Scientist: The target is 4-hydroxybenzoyl-CoA thioesterase from Planctomycetota: MSCTFKTTRRVEFHETDMAGIVHFANFYKYMEQAEHEYFRSLGLTIVDKQADGSIIGWPRVSAQCSFESPAYYGDLLEIRLNIERIGVKSLTMEYDLWRGKTKIARGRMKTVCCQFTHGSPMQSIAIPEWMLLKFEASMDQAE

The starting minibinder, our first reference, has 63 residues: GKKYRLKAFYYYDMDDNEVMVKIKAYDAETGELEKTVKRYYDADEISSPQDAFEKAYAKLDLN

Predicted complex (target, then binder):
């Protein structure tokens, strides 16, 4: 019930081993996809070009995943994303992956709001207020 | 074969431009930690966390 964002994904054949079981690294891709879809649902992108030519991006600084049950080719996974914490410069998100009533995996990722201009290293920045407001509004409307 | 439960961790150090990956394999029946791989990569060689995990998993050698 209480999740910030929810999406689904069908497991494809090339994501599974010879036993039809999803290789664990692909769960990371599923979580990344959910994050991208969440940003898009807010009218955001994870690579946002500014008027001055600089880019706001969201590199991942940490990630972990626990695998509780196997997922198989053809499974329809429900991916529930919750914002665990909004920091000054970072987002920490939790992911719960389900097949029906079966818990498949739980993940956690931290990303940092960064700005760079072409030819310069990225610098972490405070989350712009206009983005922060969108994240907060989506959490207030979570069911 | 023997069944394992995995825990996988990814960390990106932006200052050093370095990715660290750690994968732990626990015996699914006893819960005991049996194997660990920890790898460091130049972040320029890693396209995604998935890519890093695949590279590190190849070193874990679960039989």
């Amino acid at each position: 019930m209480s999740c910030t964002f929810k999406t689904t994904r069908r497991v494809e054949f090339h994501e599974t081993d010879m036993a039809g079981i999803v290789h664990f690294a692909n769960f990371y891709k599923y979580m990344e996809q959910a994050e991208h879809e969440y940003f898009r649902s807010l009218g955001l992108t994870i690579v946002d070009k500014q008027a001055d030519g600089s880019i706001i991006g969201w590199p991942r600084v940490s990630a972990q995943c626990s695998f509780e049950s196997p997922a198989y080719y053809g499974d329809l996974l429900e991916i529930r994303l919750n914002i665990e914490r909004i920091g000054v410069k970072s987002l920490t998100m939790e992911y719960d992956l389900w097949r029906g009533k079966t818990k498949i995996a739980r993940g956690r990722m931290k990303t940092v709001c960064c700005q760079f201009t072409h030819g310069s290293p990225m610098q972490s920045i405070a989350i712009p207020e206009w983005m922060l407001l969108k994240f907060e509004a989506s959490m207030d409307q979570a069911e | 074969g023997k069944k394992y439960r995995l825990k996988a961790f990814y960390y990106y150090d932006m200052d050093d431009n370095e990715v660290m990956v750690k994968i732990k394999a626990y015996d699914a029946e006893t819960g005991e930690l049996e194997k660990t791989v920890k790898r460091y990569y130049d972040a320029d060689e890693i396209s995604s966390p998935q890519d890093a995990f695949e590279k590190a998993y190849a070193k874990l050698d679960l039989n």

What does the site look like?

Colleague: The binder's first strand pairs with a target strand through backbone hydrogen bonds to V61, A63 and C65. Its helix lies against the target's H23, F24, A25, Y28 and K29. Every structure and outcome we discuss is a prediction, with no binding measurement behind it.

Scientist: Binder Y10 pairs with target A63 and touches S62. What does Y10W do?

Colleague: Predicted affinity is about the same, so the reference stays. Tryptophan also reaches target Y28, R60 and V61, but binder M14 loses target V61, V112 and C114. The gains and losses may cancel.

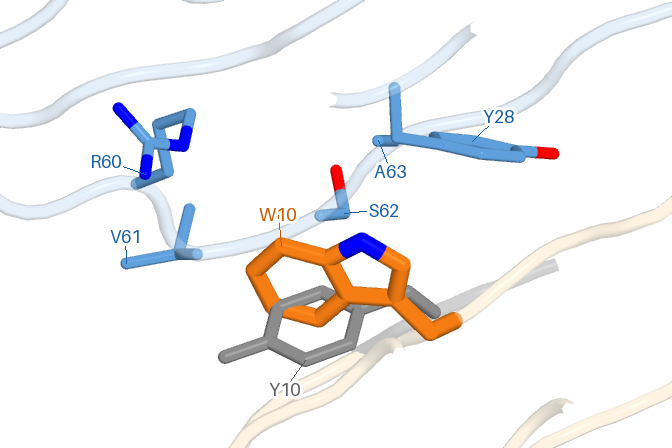
Y10W, with the old side chain gray, the new one orange, and target Y28, R60, V61, S62 and A63 blue. Only one of the repeated predictions is pictured each time, with dashes for its possible hydrogen bonds; the text goes by what most predictions agree on, which may be fewer bonds.

Scientist: Binder A8 pairs with target C65 and rests against F24. What about A8E?

Colleague: That mutant is predicted to bind far more weakly. No reliable pose emerges; probably a long, charged side chain cannot be buried beside that aromatic ring.

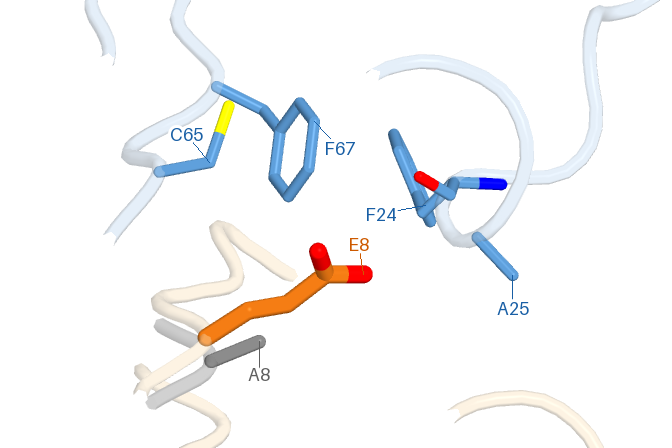
A8E beside target F24, A25, C65 and F67.

Scientist: And A8S, at the same spot?

Colleague: Predicted affinity increases, making this the reference. Serine keeps alanine's contacts and adds hydrogen bonds to target Y28 and the backbone of C65. Its hydroxyl seems small enough to fit and find polar partners.

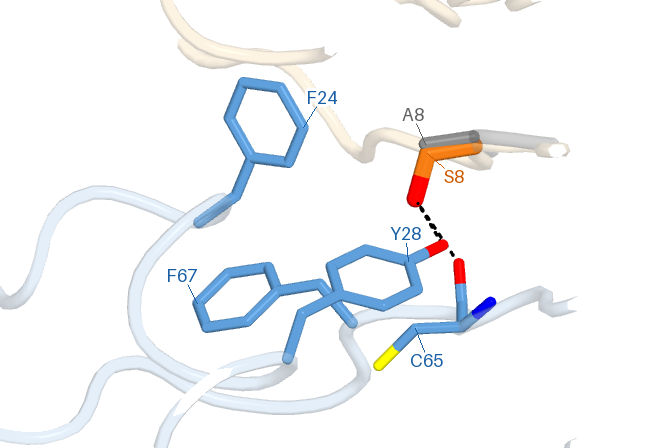
A8S beside target F24, Y28, C65 and F67.

Scientist: In the binder's helix, F53 lies against target F24 and Y28. How does F53L fare?

Colleague: It is predicted to bind more weakly. Leucine touches both rings still, and binder E54 gains target A25, but the smaller, branched side chain may fill the space less well.

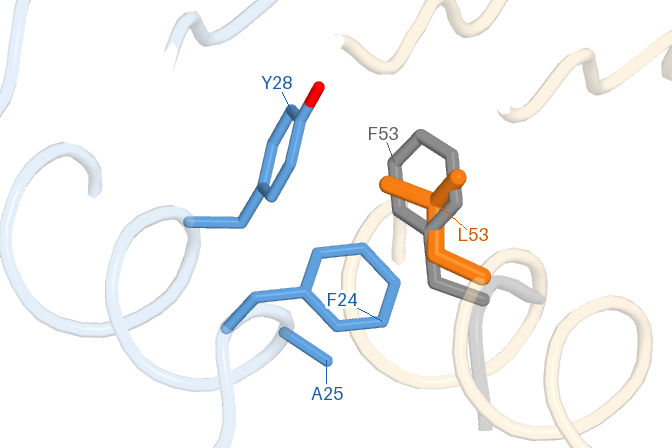
F53L with target F24, A25 and Y28.

Scientist: What about R5K+S8A+F9Y? On the binder's first strand, R5 grazes target F67 and E68, S8 makes those hydrogen bonds, and F9 touches target Q64.

Colleague: Predicted affinity decreases. Lysine has no steady contact, tyrosine keeps target Q64, and alanine hydrogen bonds only through its backbone. Losing serine's hydroxyl is a plausible cause, though three things change together.

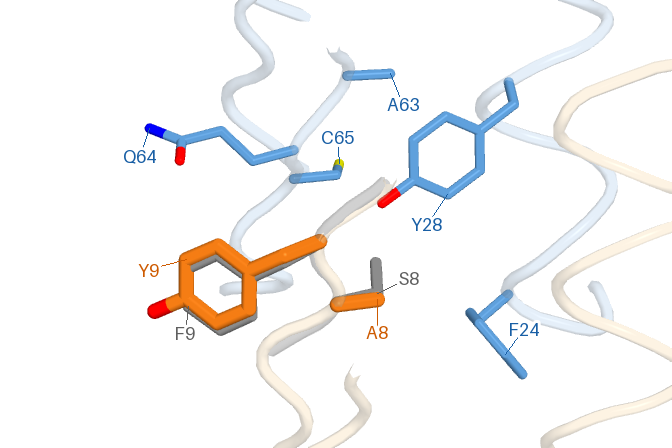
S8A+F9Y with target F24, Y28, A63, Q64 and C65.

Scientist: And Q50K+Y57F in the helix? Binder Q50 touches target A25 and K29 and hydrogen bonds to N26; binder Y57 meets target H23 and F24.

Colleague: Predicted binding hardly changes, and the reference stands. Lysine touches all three of glutamine's partners without the hydrogen bond, and phenylalanine keeps tyrosine's. Neither that bond nor the tyrosine hydroxyl appears essential.

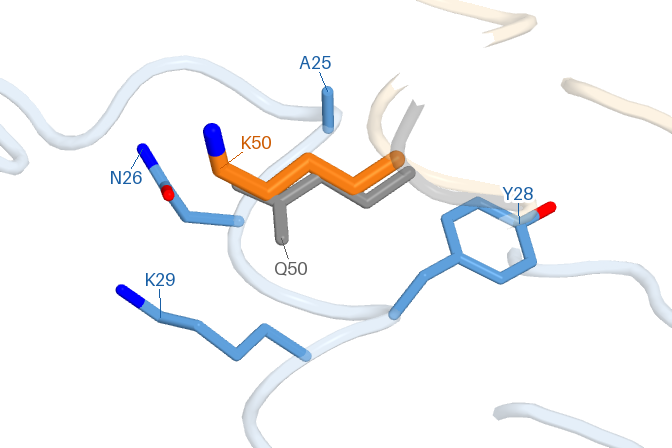
Q50K with target A25, N26, Y28 and K29.

Scientist: Binder P49, early in the helix, touches target Y28, and binder F53 meets target F24 and Y28. What comes of P49I+F53M?

Colleague: This mutant is predicted to bind more tightly and becomes the reference. Isoleucine adds target R60, which binder Y12 gives up, while methionine and binder E54 gain target A25. A larger hydrophobic residue beside a flexible one may follow the surface better, but neither can be credited alone.

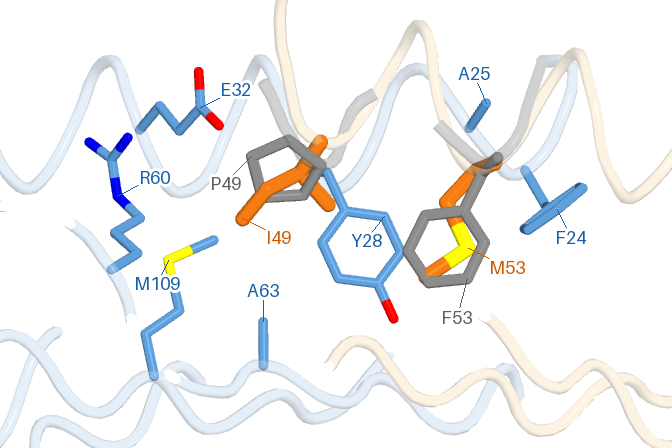
P49I+F53M with target F24, A25, Y28, E32, R60, A63 and M109.

Scientist: I23, on the binder's second strand, touches target F24. What does I23F do?

Colleague: Predicted affinity decreases. Phenylalanine keeps that contact, and binder Y10 and E54 gain others, but binder I49 loses target Y28 and R60, and binder M14 loses target C114. The bulk probably shifts how the binder sits.

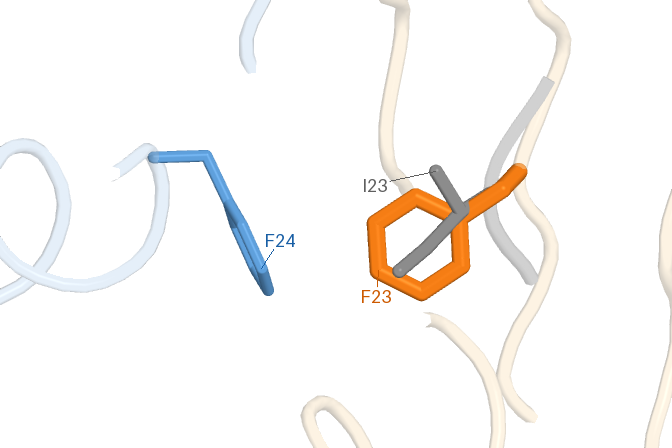
I23F beside target F24.

Scientist: Consider L6I+Y10K. Binder L6 touches target F24 and pairs with F67; binder Y10 lies along target S62 and A63.

Colleague: Far weaker binding is predicted, with no dependable pose. Isoleucine's branching might crowd the target's rings, or lysine's charge might be poorly accommodated. The effects cannot be separated.

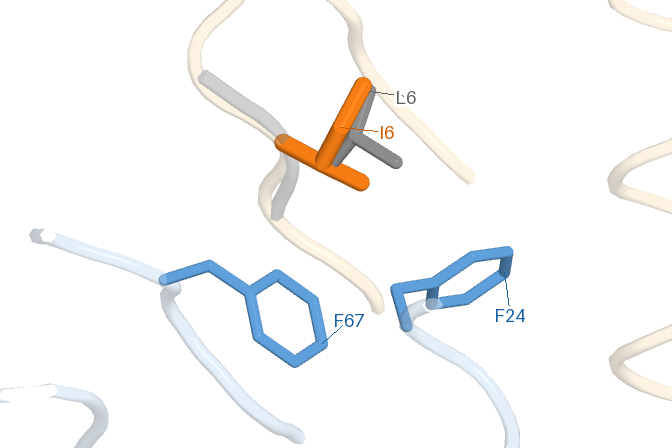
L6I, superimposed on the reference pose, with target F24 and F67.

Scientist: What about S8V+F9Y? Binder S8 touches target F24 and bonds to Y28 and C65, while binder F9 meets target Q64.

Colleague: Predicted affinity decreases sharply. Valine adds target F67 but lacks the side-chain hydrogen bond to Y28, and tyrosine keeps target Q64. Binder K7 loses target S66, and binder M53 loses target A25. Valine may be too bulky, although F9Y is never assessed alone.

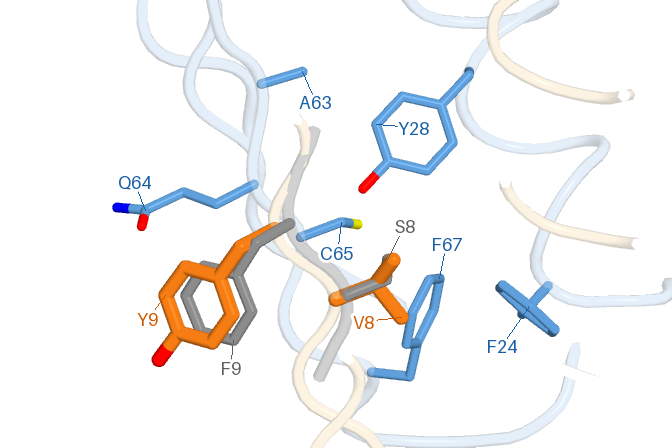
S8V+F9Y with target F24, Y28, A63, Q64, C65 and F67.

Scientist: And R5K by itself? Binder R5 now just brushes target F67.

Colleague: Predicted affinity holds steady, so the reference keeps arginine. Lysine only grazes target F67 and E68. That suggests the earlier triple mutant's loss comes from its other substitutions.

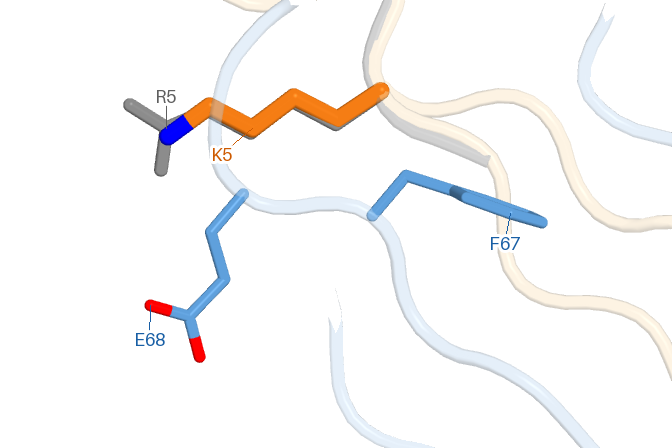
R5K near target F67 and E68.

Scientist: Binder Y12 pairs with target V61, and binder Y57 rests on target H23 and F24. How about Y12F+Y57M?

Colleague: It is predicted to bind about as tightly and isn't carried forward. Phenylalanine adds target R60 and M122, while methionine makes no lasting contact. Binder M14 and I49 gain target P59 and M109, respectively, so the gains may offset that loss.

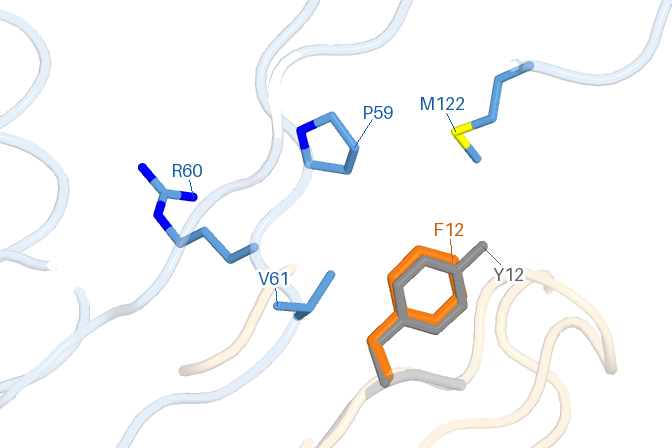
Y12F with target P59, R60, V61 and M122.

Scientist: What happens with I23E+E54D? Binder I23 touches target F24, and E54, in the binder's helix, touches target A25.

Colleague: There is a large decrease in predicted affinity, and no pose can be trusted. A carboxylate against target F24 is a likely problem, since burying charge is costly, but the shorter aspartate could contribute.

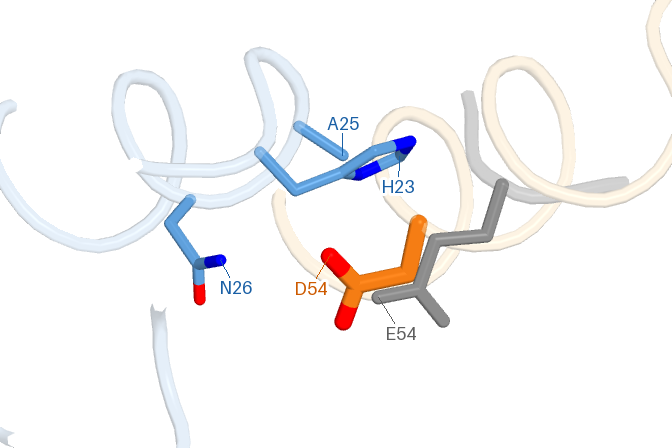
E54D, superimposed on the reference pose, with target H23, A25 and N26.

Scientist: And Y11K+K24L+Q50A? Binder Y11 touches target S62, K24 on the binder's second strand has no steady target contact, and binder Q50 meets target A25 and bonds to N26.

Colleague: Tighter binding is predicted, and this becomes the reference. Lysine skims target V61 and S62, leucine stays off the target, and alanine touches target A25 and K29. Binder S8 loses its packing against target Y28 but keeps the hydrogen bonds. These contacts don't explain the gain, and no substitution is isolated.

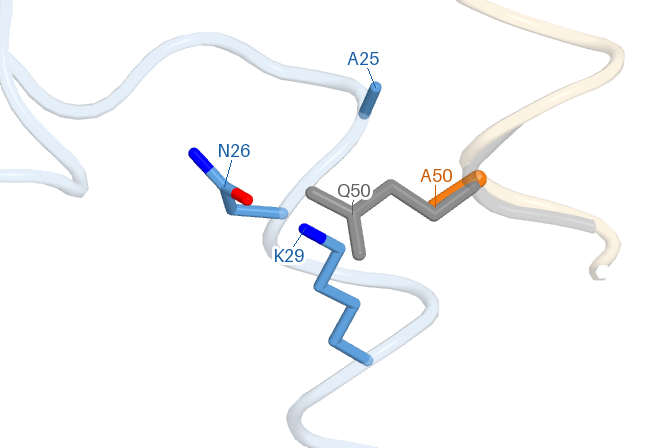
Q50A with target A25, N26 and K29.

Scientist: Binder I23 still touches target F24. What does I23F do on this reference?

Colleague: Here it is predicted to bind far more weakly. The ring meets target F24, and binder Y10, K11 and E54 gain contacts. However, binder I49 again loses target Y28 and R60, and binder A50 loses target A25, suggesting that the bulk pushes the start of the helix away.

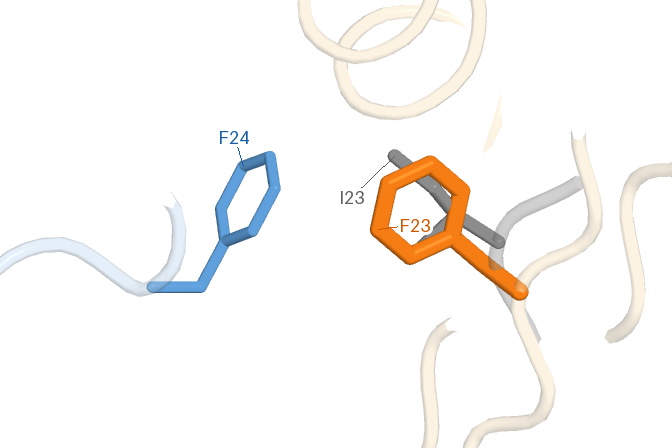
I23F next to target F24.

Scientist: And I23L, against that same target ring?

Colleague: Predicted affinity is essentially unchanged, so isoleucine stays. Leucine keeps target F24, while binder S8 regains packing with target Y28 and a hydrogen bond to the C65 backbone. An aliphatic side chain of this size seems to be what fits.

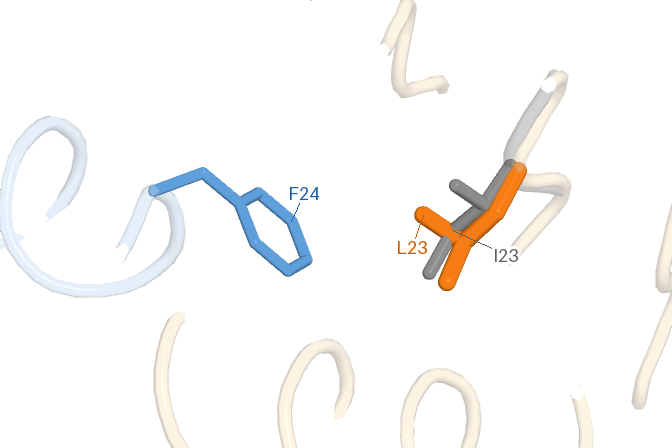
I23L beside target F24.

Scientist: Which design comes out best overall?

Colleague: The one carrying A8S+Y11K+K24L+P49I+Q50A+F53M, which has a confidently modelled interface and is predicted to bind far more tightly than the start: GKKYRLKSFYKYDMDDNEVMVKILAYDAETGELEKTVKRYYDADEISSIADAMEKAYAKLDLN

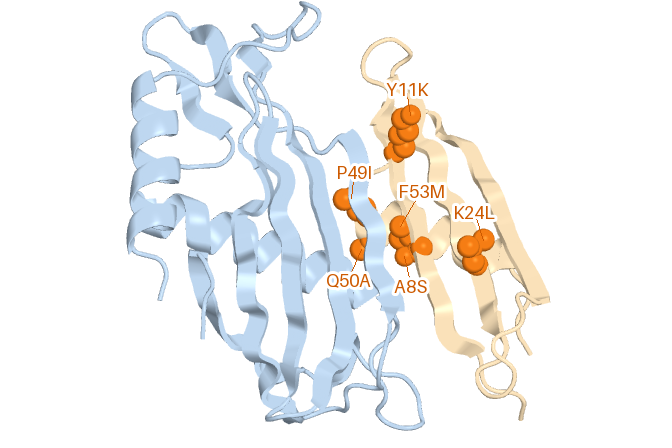
The final complex, with the target pale blue, the binder pale orange, and side chains that differ from the start as orange spheres.

Scientist: So what does this target want from a binder?

Colleague: The predictions favor a strand whose positions 6, 8, 10 and 12 pair with target F67, C65, A63 and V61. Serine does best of the residues tried at binder position 8, probably because it is small and hydrogen bonds to target Y28.

They also favor hydrophobic cover for target F24 and Y28: isoleucine or leucine at binder position 23, and isoleucine at 49 together with methionine at 53. Binder positions 5, 11, 50 and 57 appear more tolerant, and 10 accepts tyrosine or tryptophan.

In the binder, they argue against glutamate at 8, phenylalanine at 23 and leucine at 53. Valine at 8 and charge at 10 or 23 are suspect too, though seen only alongside other substitutions. Extra contacts alone don't ensure tighter predicted binding, especially when others are lost in exchange.